# Refining a minibinder against a Pseudomonas DUF2931 protein

The target is a DUF2931 domain-containing protein from Pseudomonas. The site of interest combines a largely hydrophobic helix near its N-terminus, an aromatic patch around a short helix, and a β-strand with its flanking loops.

Target sequence: MSSPTVKQQLWRWLVVLGVLAWVGYQIHALIEAPGQTSFVSESGRYRFQNVPARSWLIPFGGMGYMRVTDRERPGEVWRTPLYDLQSLDMRDFEDEAEVGIYWINFNKRDRHFDIAMPQWEPHWLNSFIANTDYTVAEEQARCRKPEHLVRYFWDLWLWLVWVSDYPCTQTEYYINPPPVYQP

Starting minibinder, 73 residues: RRRRRERSPNGAEMLAFLLQAMLDIMNGKSIEEAFEEFQEAMLEAGADSSHGPMFFFLYFLLPFLFDDDFFDQ

Predicted complex (target, then binder):
């Protein structure tokens, strides 16, 4: 009763390949998702689109990313990592070196995002969604909430094995956000 | 100053690590050892706590594929 038949082994591989294809499809759909809100920078050069991330891979929702298009270089499209849509603040700015919104700066020369959004949490999908380098304010990167069942189990497991800390209070950071990026 | 450059394993790196683990199991390495080496490779490439669901999923995927007794009662 221990050896799989050829049919059973084929079925196992078909199940795994099907799951991987479905995950790949979900990721592709996230990358190509339509933007919900957009604006063009003061110079007219950069188009910023907020893209809500609606996917089975983000079961609790509330996440999105910013898609930045360089209108003078067709085909150059840059994506931020995922962020919490409730923290989104679309007050824009632009100077010679940078363009962006309240919490997210895009460096024009380096094509680099600086992210200071409150309650920002890393997400494994960022390995696929973000397509350029980015930095995150260290205080905000450490402040995670156990808001998802899967994240709750992961955080509980880490606590049990003493691998990680909760190094800061998210309430303090939420009340006293870092300054807006400005020239 | 209060910002760090973040690096995460990209999709190609993650796939390569998974394929290596699968090949190692096919060549006789224990499933447990192959998974531990995969996890170590991912952590060296910059994996963080957000990759936990993937590690949890793969902890069951590899035995599903390669452990003949996975479904035995």

All structures and binding effects here are computed, so experiments might tell a different story. Each candidate is made from the running best and compared with it, and its mutations are carried forward only if it takes over that role.

## The aromatic patch and the strand

Candidate 1 carries H51Y, in the binder's third helix, and is predicted to boost binding. The starting design has no reliable placement on the target, whereas Y51 now rests against target W124 and hydrogen-bonds to target S127. Tyrosine plausibly suits this spot by offering both a broad ring and a hydroxyl. This becomes the running best.

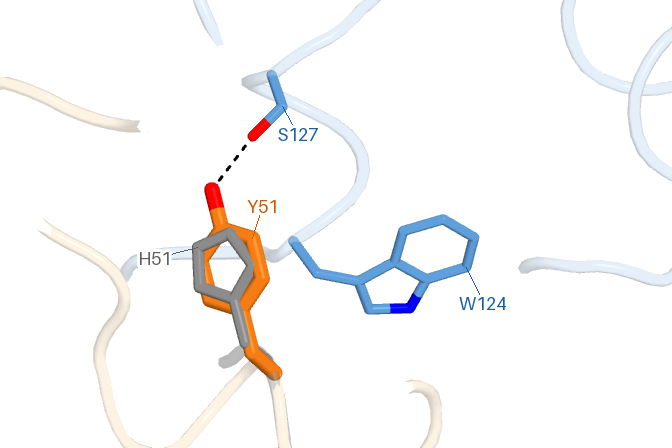
H51Y beside target W124 and S127, with the old side chain in gray, the new one in orange and target residues in blue. Here and below, any dashes link polar atoms that lie close in one sampled model; only those that persist from model to model count as bonds in the text.

Candidate 2 places R5H in the binder's strand, and predicted binding is essentially unchanged. The arginine's hydrogen bond to target H112, salt bridge to D133 and packing against T135 give way to a glancing contact with target V136. The binder shifts, its E6 leaving target Y134 and V136 while its D68 gains a backbone hydrogen bond to target R12. Gains may offset losses, and the mutation is not kept.

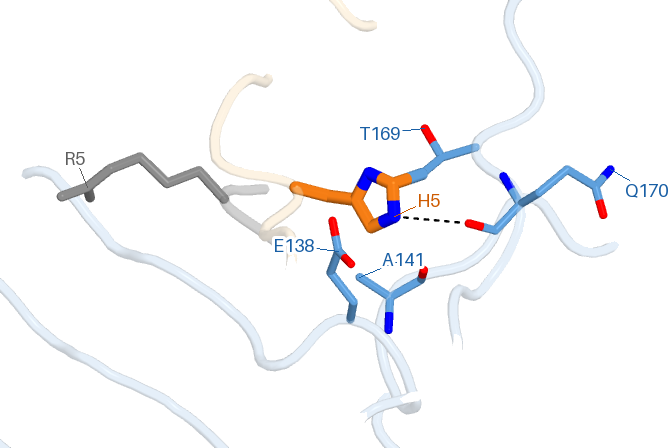
R5H, with the old binder laid onto the new pose and target E138, A141, T169 and Q170 drawn.

With R5V, P9A, G11I and D48E, candidate 3 is expected to reduce affinity sharply. It has no dependable pose. In the running best, binder R5 holds the target's strand region, binder P9 and G11 hydrogen-bond through their backbones to target S127, and binder D48 lies against target P122. Replacing proline and glycine may distort the turn into the first helix, though no single mutation can be blamed.

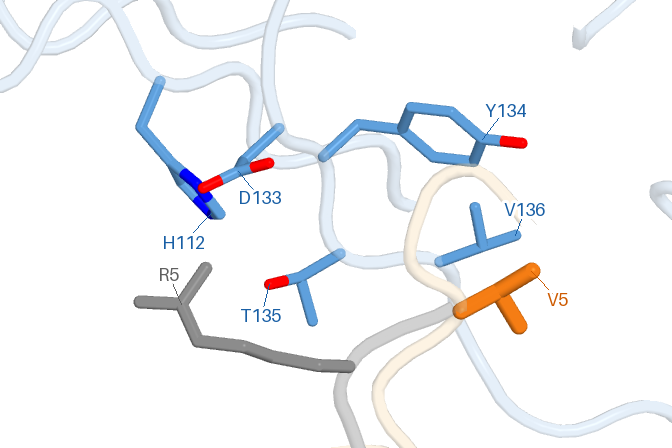
R5V with target H112, D133, Y134, T135 and V136.

## The binder's third helix and N-terminal segment

Candidate 4 combines R1K, L65R and F66L, and the modelled interface deteriorates. Binder R1 has no steady partner to lose, but binder L65 sits against target R12, W13 and V16, with a backbone hydrogen bond to Q9, and binder F66 leans on target W13. The mutant cannot be placed reliably. A positive charge on this greasy surface, beside target R12, is one possible cause.

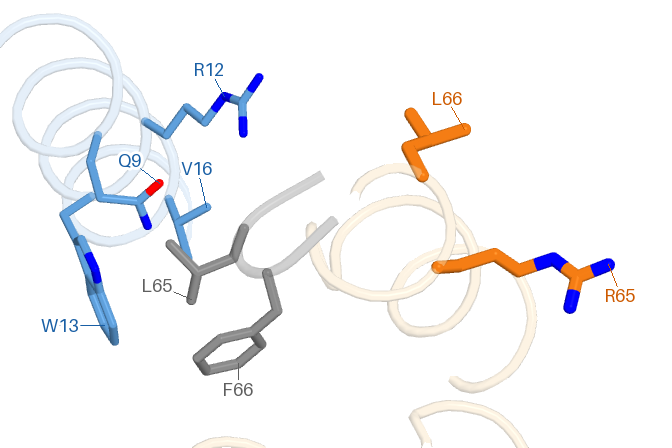
L65R and F66L laid onto the earlier pose, with target Q9, R12, W13 and V16.

Candidate 5 brings R1S, N10F, S50T and Y51F, which together are predicted to diminish binding greatly. No convincing pose remains. Binder R1 and N10 make little contact beforehand, but binder S50 touches target H123 and hydrogen-bonds to the backbone of target W124. Threonine could crowd that spot, and phenylalanine at 51 lacks the hydroxyl to bond with target S127, but these effects are not separated.

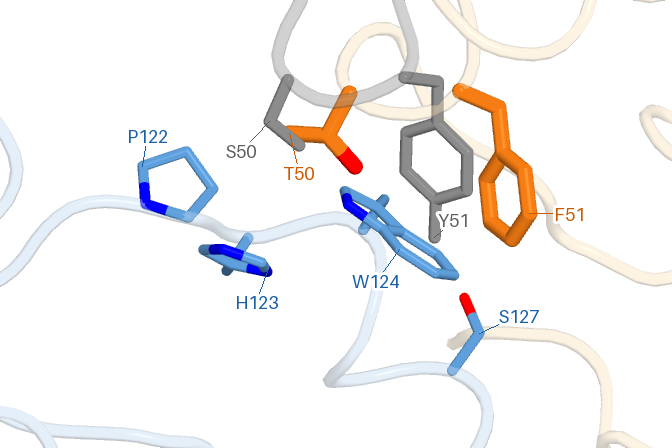
S50T and Y51F with target P122, H123, W124 and S127.

The lone mutation F64I, in candidate 6, is expected to reduce affinity. In the third helix, F64 spans target R12, V15 and V16, and with isoleucine the binder's placement becomes uncertain. Hydrophobicity alone seems insufficient: a shorter, β-branched side chain probably cannot cover the same surface as the ring.

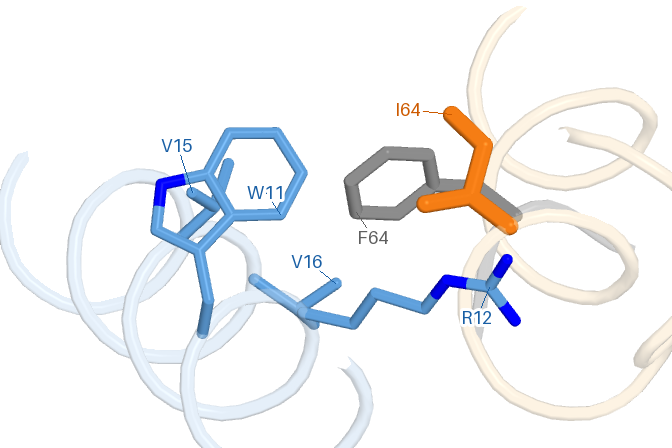
F64I laid onto the earlier pose, with target W11, R12, V15 and V16.

Candidate 7 makes E6D in the binder's strand, and the modelled interface holds level. Aspartate keeps the charge and still meets target Y134 and V136, so the extra length of glutamate appears dispensable. Binder R5 loses its packing with target T135, and binder F57 with target L20, at no evident cost. The running best stands.

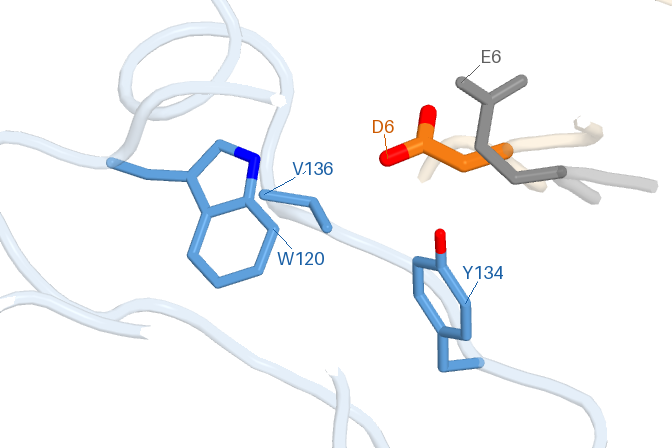
E6D with target W120, Y134 and V136.

In candidate 8, with R3Y, R5T, F64W and L65Y, the modelled interface deteriorates severely. No trustworthy pose emerges. The mutations remove the charges that pair binder R3 with target D114 and binder R5 with target D133, and they enlarge two side chains already fitted against the target's N-terminal helix. Lost attraction, crowding or both could be responsible.

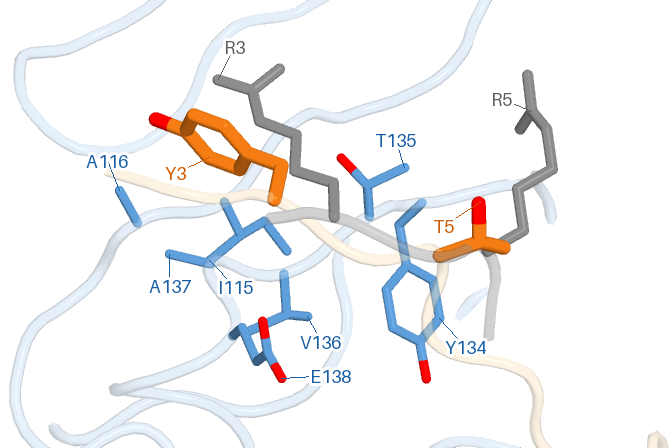
R3Y and R5T with target I115, A116 and Y134 through E138.

## The interface margins and the target's N-terminal helix

Candidate 9 introduces R4K, M22I, G52E and Y59R, and is expected to enhance affinity. Both before and after, binder position 4 only grazes target T135 and V136, binder position 22 grazes target W13, and binder positions 52 and 59 have no lasting contact. The pose shifts, and binder F57 parts from target L20. These contacts do not explain the gain, but all four mutations enter the running best.

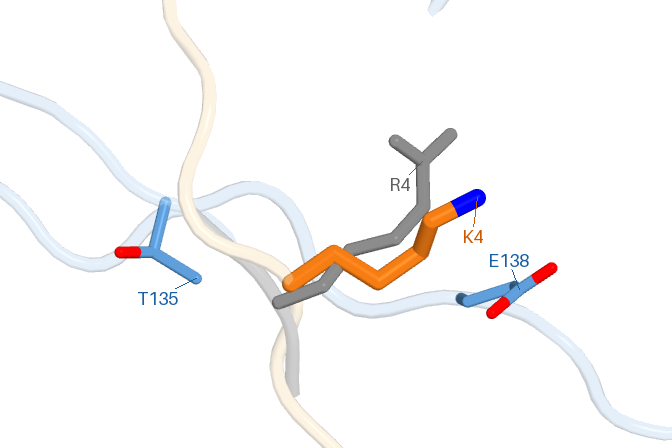
R4K with target T135 and E138.

D68P, in the binder's C-terminal loop, gives candidate 10 and is predicted to diminish binding. Proline still meets target P4 but cannot keep aspartate's salt bridge with target R12. Binder P68 and F64 gain backbone hydrogen bonds to that arginine, while binder L65 loses its packing against it and binder S50 leaves target P122. The new bonds apparently do not make up for the lost charge pair and packing, so D68 stays.

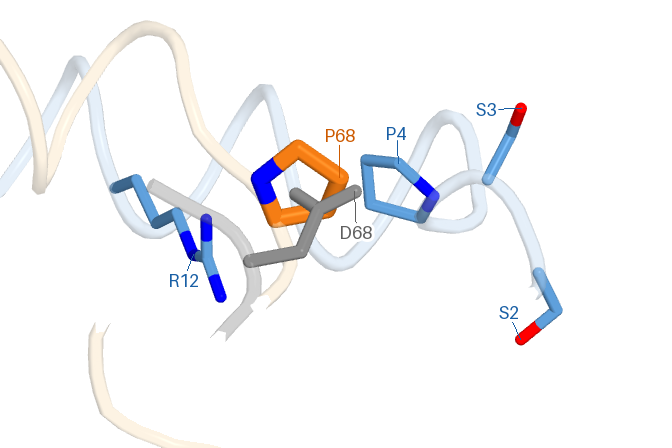
D68P with target S2, S3, P4 and R12.

Candidate 11 carries L65V, and the modelled interface deteriorates. Valine retains target W13 and V16 and adds a backbone hydrogen bond to target Q9, but no longer reaches target R12. Binder D68 loses its salt bridge to R12, although binder D67 gains a backbone hydrogen bond there, and binder S50 again leaves target P122. Leucine is retained, its longer reach and greater preference for helices being likely advantages.

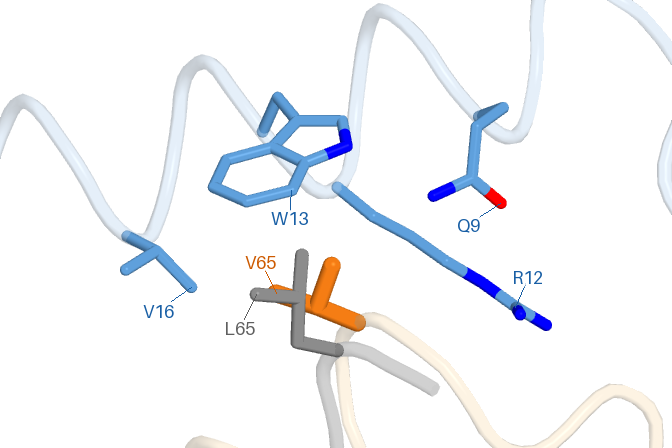
L65V with target Q9, R12, W13 and V16.

Candidate 12 puts L18F in the binder's first helix and leaves expected affinity about the same. Neither side chain engages the target consistently, which may be why the swap is tolerated. It is not carried forward.

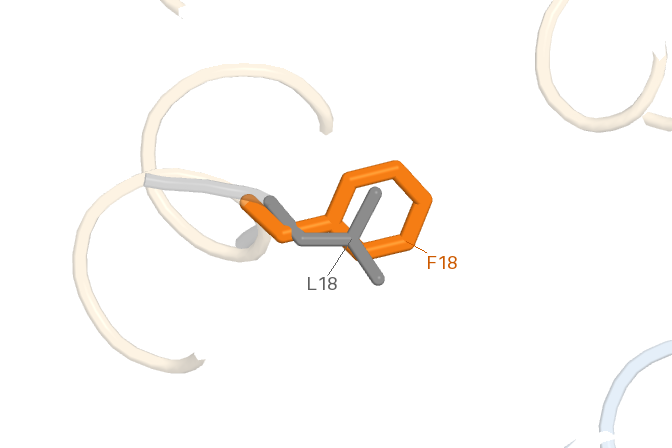
L18F, with no target residue near enough to be drawn.

## Along the target's strand

With R1S, R3Y and R7N in candidate 13, the modelled interface improves. Where binder R3 merely brushes target T135, Y3 lies against target D114, T135, V136, A137 and P179. Binder position 1 remains peripheral, and position 7 has no steady partner.

Elsewhere, binder R2 pairs its backbone with that of target E138, binder E6 meets target W120, and binder F64 gains a backbone hydrogen bond to target R12, while binder S50 leaves target P122. The tyrosine's broad packing is a tempting explanation, but it is not tested alone, and R3Y also appears in the much poorer candidate 8. All three mutations join the running best.

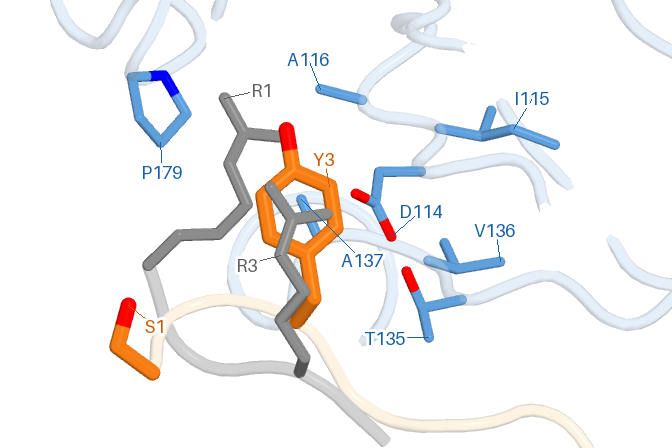
R3Y and R1S with target D114 through A116, T135 through A137, and P179.

Candidate 14 combines S1K, S8P, Y51F and D72N, and is expected to reduce affinity. Binder K1 skims target E139 in place of E138, binder P8 exchanges light contacts for packing against target N126, and binder position 72 stays unengaged. Binder F51 keeps target W124 but loses the hydrogen bond to target S127, and binder F57 leaves target V19. The missing hydroxyl is a suspect, as in candidate 5, though the other mutations may contribute. None is kept.

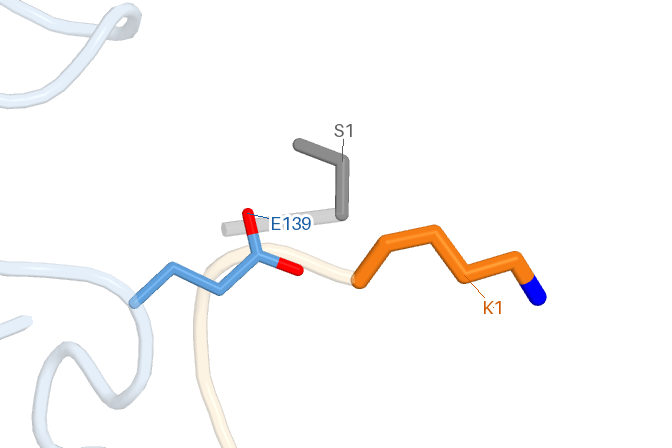
S1K with target E139.

Candidate 15 pairs R5H with F17D and is predicted to boost binding, becoming the running best. Binder position 5 gives up its salt bridge to target D133, and the histidine settles among target W120, P122, Y134 and V136, pairing backbones with V136. Binder N7 now meets target D133 and pairs backbones with target Y134. Binder E6 trades target W120 for T135, and binder Y3 releases target D114 and P179.

Closer pairing of the strands may underlie the gain. However, R5H alone makes no clear difference in candidate 2, so any benefit may depend on the mutations acquired since. F17D could also matter, although neither residue at that first-helix position contacts the target steadily.

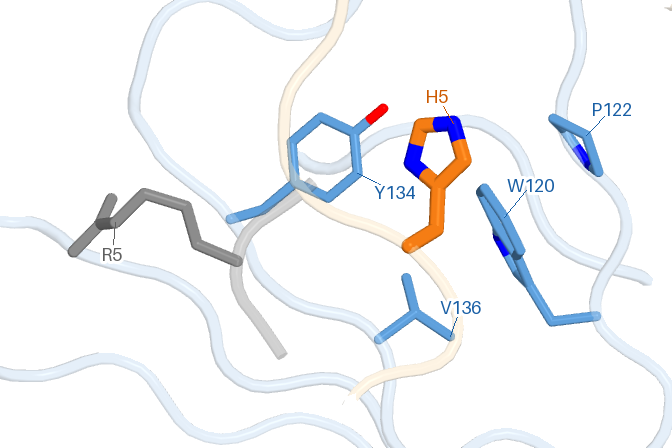
R5H, with the old binder laid onto the new pose and target W120, P122, Y134 and V136 drawn.

## The whole interface

Candidate 15 is the overall best, with a confidently modelled interface and predicted binding far better than at the start. It carries R1S, R3Y, R4K, R5H, R7N, F17D, M22I, H51Y, G52E and Y59R.

Final sequence: SRYKHENSPNGAEMLADLLQAILDIMNGKSIEEAFEEFQEAMLEAGADSSYEPMFFFLRFLLPFLFDDDFFDQ

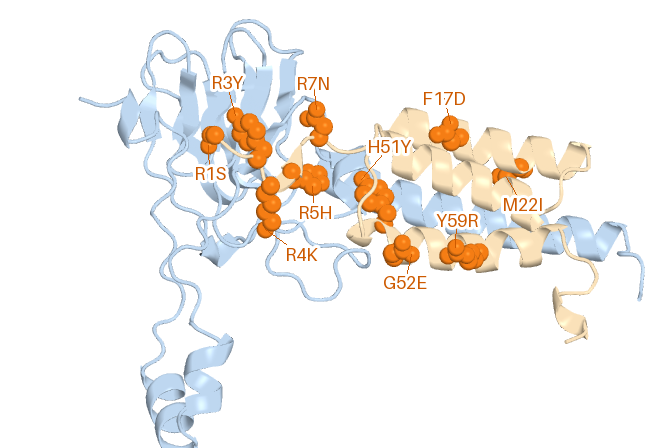
The final complex, with the target in pale blue, the binder in pale orange and side chains that differ from the start as orange spheres.

Along the target's strand, the predictions favor backbone pairing of binder R2, K4, H5 and N7 with target E138, V136 and Y134. Rings at binder positions 3 and 5 add packing, though each gains only alongside other mutations.

At the aromatic patch, they favor tyrosine at binder position 51, serving both target W124 and S127. The small, polar S50 and the P9 and G11 backbones of the binder supply further hydrogen bonds.

On the target's N-terminal helix, they favor phenylalanine at binder position 64 and leucine at 65, with binder F66 against target W13 and an acidic residue at 68 facing target R12.

The predictions argue against shorter, β-branched side chains at binder positions 64 and 65, and against proline at 68. Less certainly, since the evidence comes from combined mutations, they disfavor removing the binder's Y51 hydroxyl, replacing its P9 and G11, or adding charge or bulk at position 65.